The starting design is a 77-residue minibinder whose three helices lie against a calcineurin-like phosphoesterase domain-containing protein from Fusibacter.

Target sequence: MPIKDVFKEKWQYMTGSIYIPKELLEAKGDLLVHISDTPLMSYDAISHLLKRLNPKWIIHTGDLVDNIKLELSFSKIDLYRQHIAKLTRMLEMTNSEVYISLGNHDHYDSIMALNPPFHICKKADVLTIGTFAIAYAHYIELLKAYDADIYLFGHNKYHKTEVSTGGQLYLNGLEQITVMDITNKQYFFLRYPIGTDDSRLLRMRIGI

Starting binder: MLDAIRAILKAFAPLFRAALKQDDEDDDDLAYLTEDDLDKVERRVQQQRDDDPGFADRLLEAFRRELQEFREIVRSR

The two are predicted to dock like this:
């Protein structure tokens, strides 16, 4: 990567934006965006990204409001509901088909009370998108039940993004945003805005 | 605490501009700090402050880490 593009990316990251490589801006195929473990502070940057990319599919692999640890502190449920309403509106404003697998800090009834036009699963599911079988879940352990080309997950940093020996792609959406050009069979890793991990930090330190 | 983050960003902008000019290909106006950039940082801190009183300190450390990484990239060139 040219050193100028490294500096451009770092500057956008420092100013709270998500850097989009030129090759991705010029991509002509149908796009899929994978995100996971999204704290409130990341929503505006993600919204801007989605408007610029106009993806056909969005897959969110859970912990929709990742600055709130509902499993540990249900007393924040009213704040959770406020933030999930914002995320829901953000995703509804896209032209995308939205798929969500729930995480350990998600509250199903609060999400469904908004009547979102999304495909929501409590555990795991599999899709056929273009020529790809794509399995998604919050927990990587649930993905073993599926025979897929691409495995999308989140939850923690212990299981890294990798290519298996069989050529299957394992993508940890907590580590990075992945944008797939489904038509041209190409993918890009984008950084979340600065501070995203730090708004998750206490939860990650205690393993939840 | 916002003042410390603002100071880091103001110190960064000329370093980025100097590093980009050494390339001789193009001036990138993305390296100029704007009031909108500062407002974005303030909004993010305010959004999280009531929920997570330690977030501002962790964010400041994230900015310091990025400054250190930038210095290492420049030094290695």
């Amino acid at each position: 990567m040219p050193i100028k593009d490294v500096f451009k990316e770092k500057w956008q990251y420092m100013t709270g934006s998500i850097y989009i490589p030129k090759e991705l801006l010029e991509a002509k195929g149908d796009l899929l965006v994978h995100i996971s473990d999204t704290p409130l502070m990341s929503y505006d940057a993600i919204s801007h990204l989605l408007k610029r990319l106009n993806p056909k599919w969005i897959i969110h692999t859970g912990d929709l409001v990742d600055n709130i640890k509902l499993e540990l502190s249900f007393s924040k449920i009213d704040l959770y509901r406020q933030h999930i309403a914002k995320l829901t509106r953000m995703l509804e404003m896209t032209n995308s088909e939205v798929y969500i697998s729930l995480g350990n800090h998600d509250h199903y009834d609060s999400i469904m009370a908004l009547n979102p036009p999304f495909h929501i699963c409590k555990k795991a599911d599999v899709l056929t998108i273009g020529t790809f079988a794509i399995a998604y879940a919050h927990y990587i352990e649930l993905l073993k039940a599926y025979d897929a080309d691409i495995y999308l997950f989140g939850h923690n940093k212990y299981h890294k993004t990798e290519v298996s020996t069989g050529g299957q792609l394992y993508l940890n959406g907590l580590e990075q945003i992945t944008v797939m050009d489904i038509t041209n069979k190409q993918y890009f890793f984008l950084r979340y805005p600065i501070g995203t991990d730090d708004s998750r930090l206490l939860r990650m330190r205690i393993g939840i | 605490m916002l003042d410390a983050i603002r100071a880091i960003l103001k110190a960064f902008a000329p370093l980025f501009r100097a590093a980009l000019k050494q390339d001789d290909e193009d001036d990138d106006d993305l390296a100029y700090l704007t009031e909108d950039d500062l407002d974005k940082v303030e909004r993010r801190v305010q959004q999280q402050r009531d929920d997570d009183p330690g977030f501002a300190d962790r964010l400041l450390e994230a900015f310091r880490r990025e400054l250190q990484e930038f210095r290492e990239i420049v030094r290695s060139r």

The binder's first and third helices cover a target helix bearing F7, K10, W11 and M14. Its third helix also reaches the target's I194 and D198, while its second runs past T15, L40 and M41. All structures here are computed, and every gain, loss or tie is an estimate rather than a measurement.

## Mutant 1: Q68→D

The binder's Q68, on the third helix, has no steady contact with the target. Predicted affinity is essentially unchanged. The aspartate finds no partner either, and the starting design remains the running best.

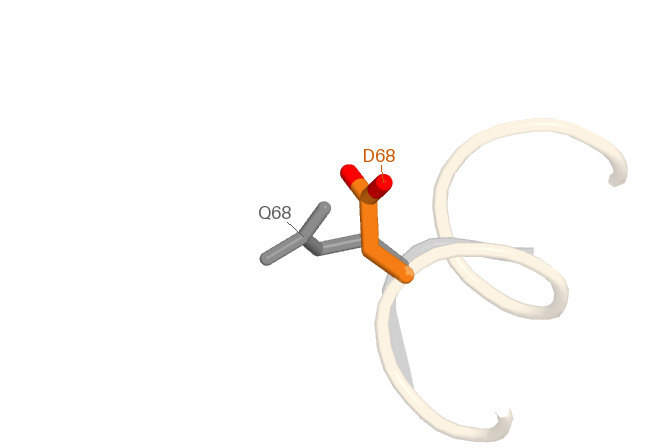
Q68→D, with no target residue near enough to draw; close-ups show old side chains in gray, new ones in orange and target residues in blue. Dashes in these pictures mark polar contacts in a single prediction; some don't hold up in repeat predictions, and the text doesn't count them.

## Mutant 2: F16→Y/A62→T

F16, on the first helix, rests against the target's F7, K10 and W11, and A62, on the third, against I194. The mutant comes out ahead in the prediction and becomes the running best. Y16 meets the target's F7, K8 and W11, while T62 keeps I194 and hydrogen-bonds to D198. Threonine's methyl and hydroxyl plausibly suit this greasy spot beside an acid, though either replacement could be responsible.

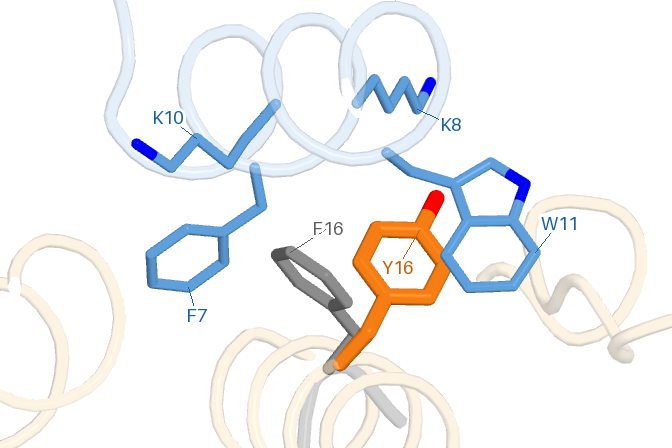
F16→Y with the target's F7, K8, K10 and W11.

## Mutant 3: F63→M

On the third helix, F63 lies against the target's M14 and I194. The prediction hardly moves, and the replacement is not kept. Methionine reaches both residues, suggesting that a flexible hydrophobic chain can stand in for the ring.

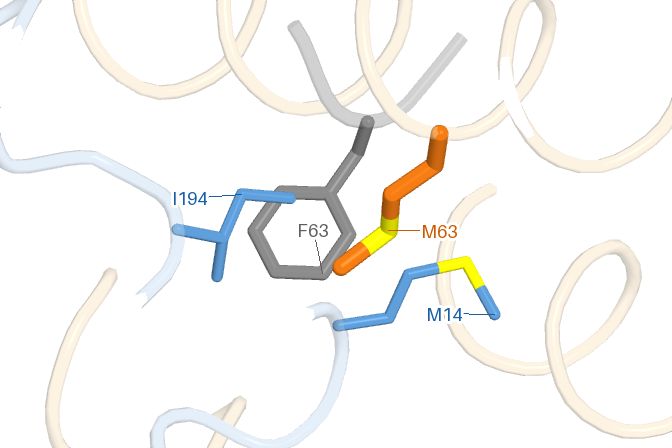
F63→M with the target's M14 and I194.

## Mutant 4: Y32→D/F63→V/I73→A

The binder's loop residue Y32 grazes the target's W11, F63 contacts M14 and I194, and I73 leans on F7. The result is a predicted tie, so the running best stands. D32 has no steady partner, V63 retains only M14, and A73 just brushes the target's I3 and V6. The binder also shifts, and fresh contacts along its first helix may offset the smaller side chains.

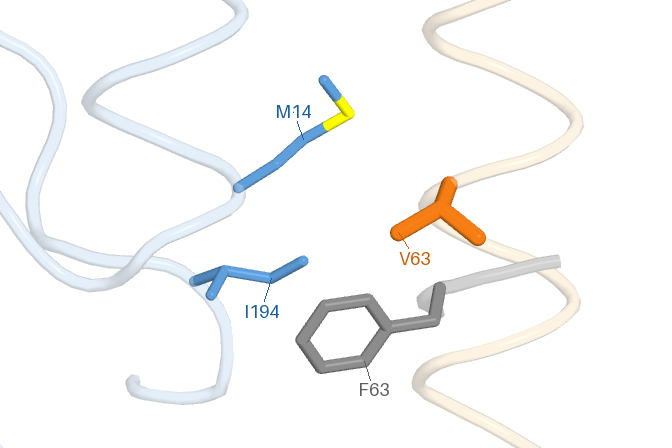
F63→V with the target's M14 and I194.

## Mutant 5: Q47→T/E66→I

Q47, on the second helix, touches the target's L40. E66, on the third, forms salt bridges with the target's K10 and R191 and lies against Y13 and M14. The modelled interaction gets weaker, and the pair is dropped. T47 loses its contact; I66 still touches K10, Y13 and M14 but has no charge to pair. The missing salt bridges are a likely cost.

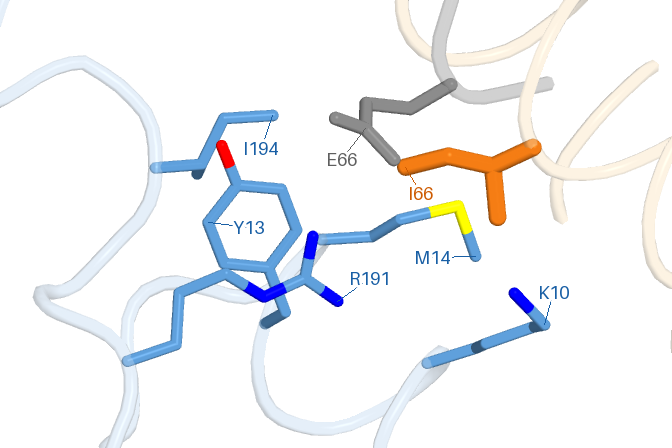
E66→I with the target's K10, Y13, M14, R191 and I194.

## Mutant 6: L38→I

L38 sits on the second helix with no lasting target contact. Predicted affinity rises, making this the running best. I38 has no steady contact either, so any effect is presumably indirect. The first helix trades some contacts for others, with F12 gaining the target's F7 and Y16 losing W11, but that does not clearly explain the gain.

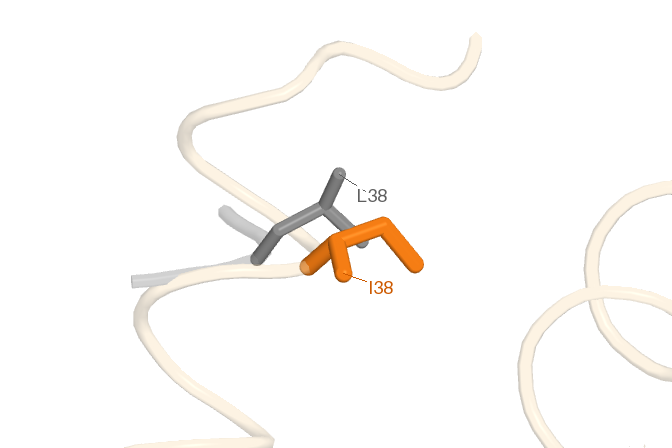
L38→I, with no target residue near enough to draw.

## Mutant 7: F12→L/E69→Y

The first helix's F12 touches the target's F7, K10, W11 and M14, and the third helix's E69 pairs with K10. This mutant is inferior by the score and is set aside. L12 keeps only W11 and M14, and Y69 scarcely reaches K10. The lost salt bridge may be the problem, although the replacements are not tested separately.

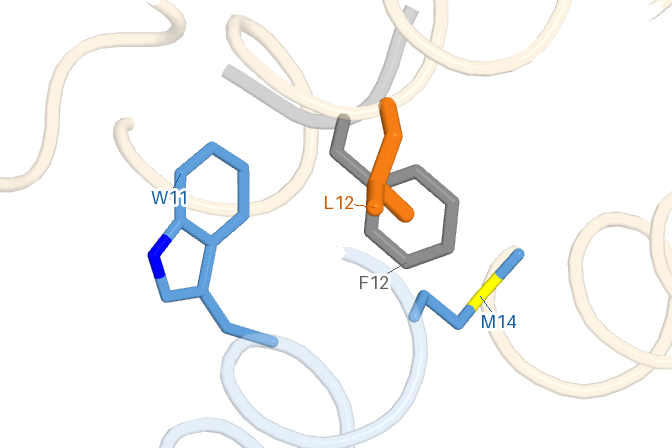
F12→L with the target's W11 and M14, the old binder laid onto the new pose.

## Mutant 8: D51→T/E66→D

D51, on the second helix, skims the target's K76 and L79, while E66 bridges to K10 and R191. A large predicted loss follows, leaving the running best in place. T51 grazes the target's L202, and D66 makes only faint contact with K10, Y13 and M14. Aspartate keeps the charge but is one carbon shorter, probably too short for these salt bridges.

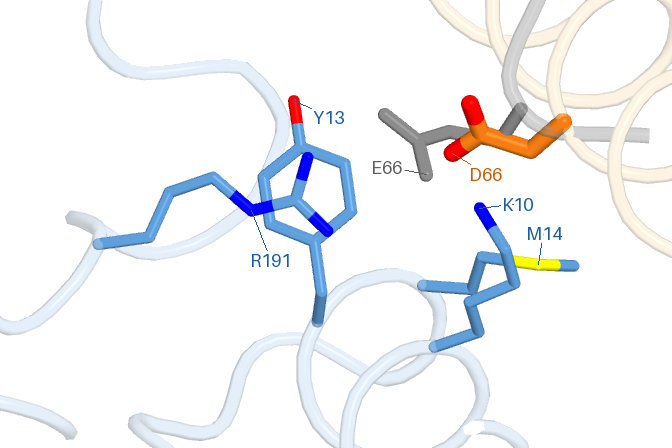
E66→D with the target's K10, Y13, M14 and R191.

## Mutant 9: A19→K/F55→R

A19, on the first helix, touches the target's I3, and F55, on the third, covers D198 and S199. The mutant comes out level in the prediction and is not adopted. K19 still meets I3, while R55 gives up S199 and forms a salt bridge with D198. The binder's D52 also ends up near that acid, and their repulsion may cancel any benefit.

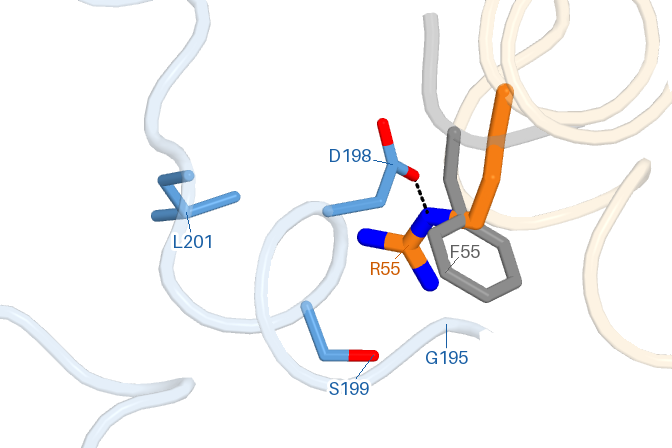
F55→R with the target's G195, D198, S199 and L201.

## Mutant 10: L9→E/F70→M

On the first helix, L9 contacts the target's W11 and M14; on the third, F70 spans I3, V6, F7 and K10. Predicted affinity falls, and neither replacement is kept. E9 barely reaches W11, and M70 holds only F7 and K10. Both cover less of this largely hydrophobic face, which may account for the decline.

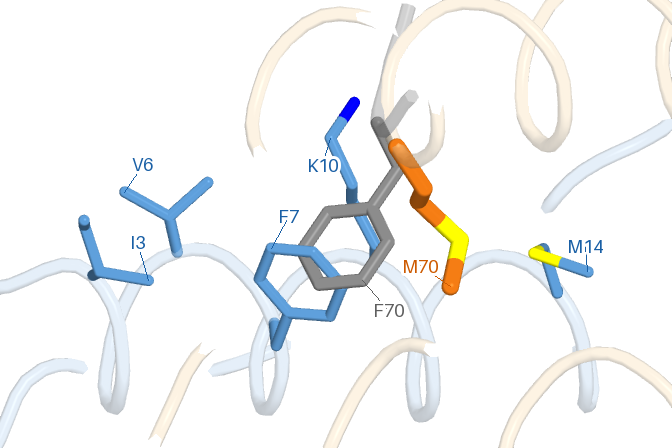
F70→M with the target's I3, V6, F7, K10 and M14.

## Mutant 11: F12→S/L30→F

F12 lies against the target's F7, K10, W11 and M14, whereas the binder's loop residue L30 has no steady partner. The modelled interaction gets stronger, and this becomes the running best. S12 only brushes W11 and M14, and F30 makes no steady contact, so the new side chains offer no direct explanation. Perhaps the first helix settles differently: A13 gains the target's W11, and Y16 exchanges K4 and F7 for K10 and W11.

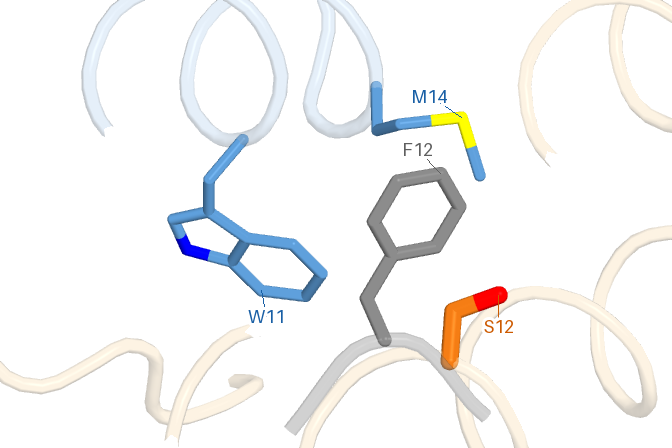
F12→S with the target's W11 and M14, the old binder laid onto the new pose.

## Mutant 12: A31→E/T62→I/E69→R

The loop's A31 touches the target's W11, T62 contacts I194 and hydrogen-bonds to D198, and E69 pairs with K10. The mutant comes out far behind in the prediction and is discarded. E31 only grazes W11, I62 keeps both neighbours without the hydrogen bond, and R69 has no steady partner. Any could contribute, including the reversal of charge near the target's lysine.

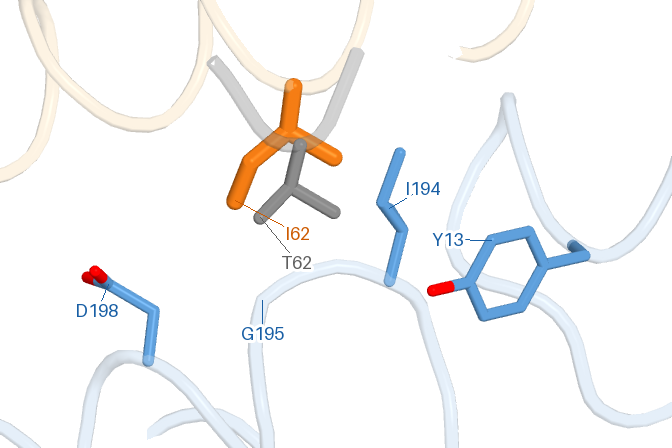
T62→I with the target's Y13, I194, G195 and D198.

## Mutant 13: L9→V/R77→G

L9 rests on the target's M14, and the binder's terminal R77 lies along I3 and F7. Predicted affinity falls sharply, so the running best holds. V9 merely skims the target's W11, M14 and T15, and G77 loses its contacts. Shrinking both side chains probably uncovers hydrophobic surface at either end of the target helix.

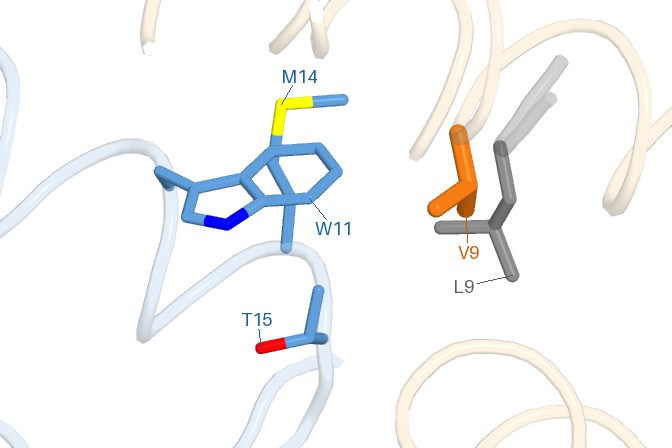
L9→V with the target's W11, M14 and T15.

## Mutant 14: D29→P/A31→D

In the binder's loop, D29 forms a salt bridge with the target's K8, and A31 sits against W11. The mutant is far inferior by the score and goes no further. Neither new residue keeps a steady contact. Proline removes a charge and may reshape the loop, while aspartate, like glutamate earlier, seems a poor partner for the tryptophan ring.

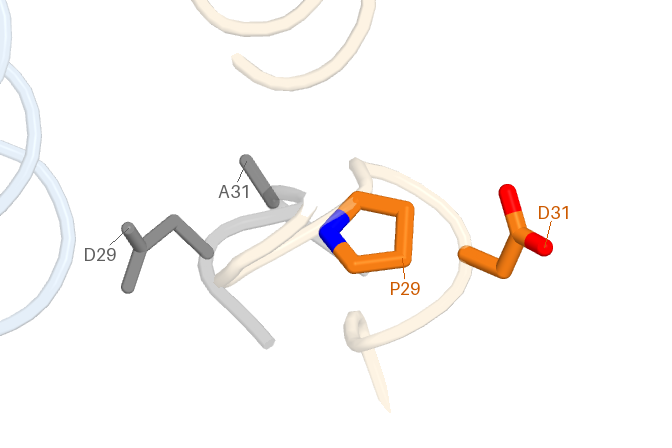
D29→P/A31→D, the old binder laid onto the new pose, with no target residue near enough to draw.

## Mutant 15: R58→M/E66→N

R58, on the third helix, hydrogen-bonds to the backbone of the target's D198, and E66 pairs with K10 and R191. The modelled interaction gets much weaker, and both are left as they were. M58 touches the target's D198 and R203 without that bond; neutral N66 retains Y13 and M14 without the salt bridges. Losing these polar links together is the likely cause.

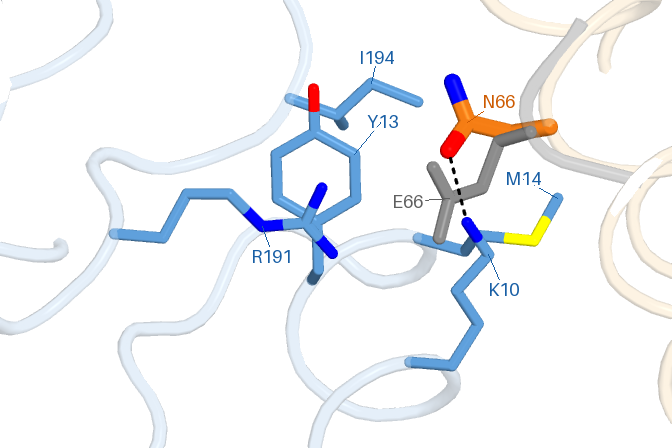
E66→N with the target's K10, Y13, M14, R191 and I194.

## Mutant 16: R43→A/R58→V

The second helix's R43 forms a salt bridge with the target's D44, and R58 bonds to the D198 backbone. The pair brings a steep predicted loss and is not carried forward. A43 has no steady contact, while V58 meets the target's D198 and R203 but cannot donate a side-chain hydrogen bond. Both arginines seem suited to their acidic neighbours, though their shares are unknown.

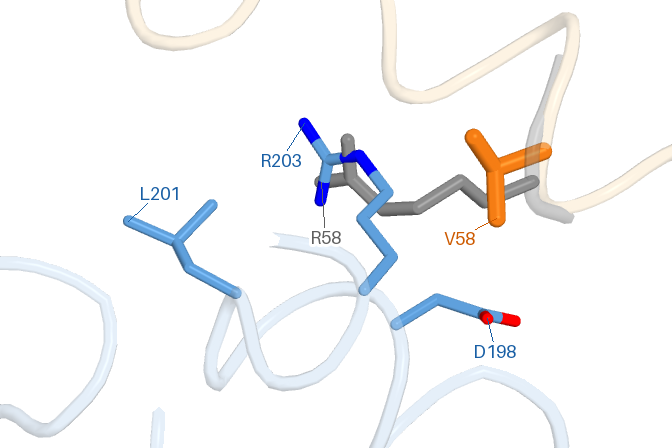
R58→V with the target's D198, L201 and R203.

## Mutant 17: Q48→E/D57→E/F63→M

Q48, on the second helix, hydrogen-bonds to the side chain and backbone of the target's S199. On the third helix, D57 has no steady partner and F63 contacts M14 and I194. The result is a predicted gain, and all three replacements are kept. E48 retains the side-chain bond, E57 stays free, and M63 keeps both contacts. The binder's D51 gains the target's L79, and F55 gains M41 and G195, which may help. F63→M was neutral in an earlier background, so the credit remains unclear.

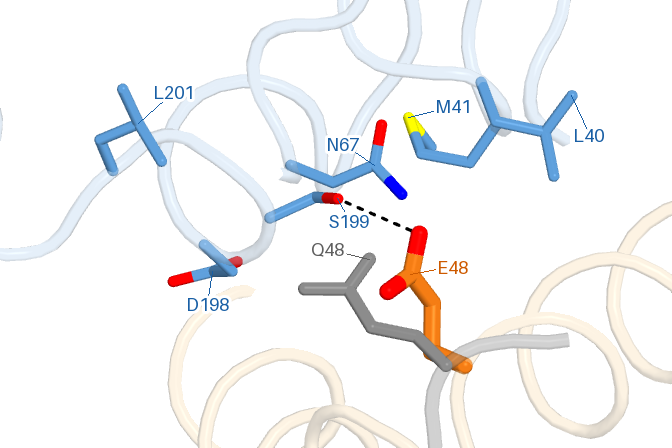
Q48→E with the target's L40, M41, N67, D198, S199 and L201.

## What this target wants

The best design overall carries F12→S/F16→Y/L30→F/L38→I/Q48→E/D57→E/A62→T/F63→M. It comes out far ahead of the start in the prediction, with a confidently modelled interface.

Final binder: MLDAIRAILKASAPLYRAALKQDDEDDDDFAYLTEDDIDKVERRVQQERDDDPGFAERLLETMRRELQEFREIVRSR

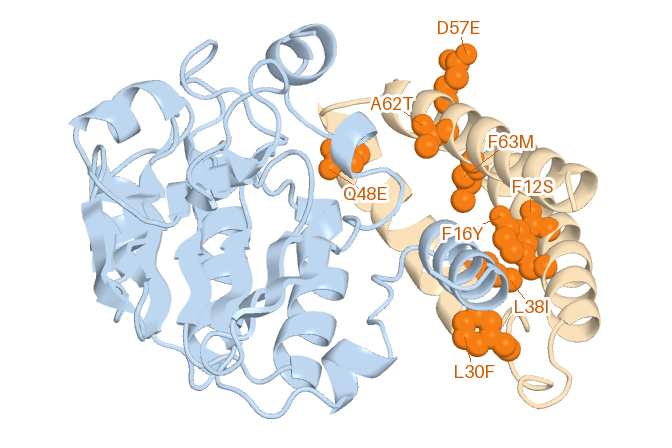
The final complex, with the target in pale blue, the binder in pale orange and side chains that differ from the start as orange spheres.

The predictions favor hydrophobic cover for the target's F7, W11, M14 and I194, supplied by the binder's L9, Y16, L20, A31, L59, M63, F70 and I73. Bulk is not needed everywhere: position 12 can be serine, and position 63 accepts methionine or phenylalanine.

Around that patch, they favor polar side chains with the right charge and reach. These include glutamate at binder position 66 for the target's K10 and R191, arginine at 58 and threonine at 62 for D198, arginine at 43 for D44, and acidic loop residues for K4 and K8.

They disfavor shortening or neutralizing the binder's E66, making R58 hydrophobic, giving up the acid at 69, placing an acid at 31, and swapping L9 for a smaller or charged residue. Each of these was tried only alongside other replacements, so the warnings rest on recurring patterns rather than isolated tests.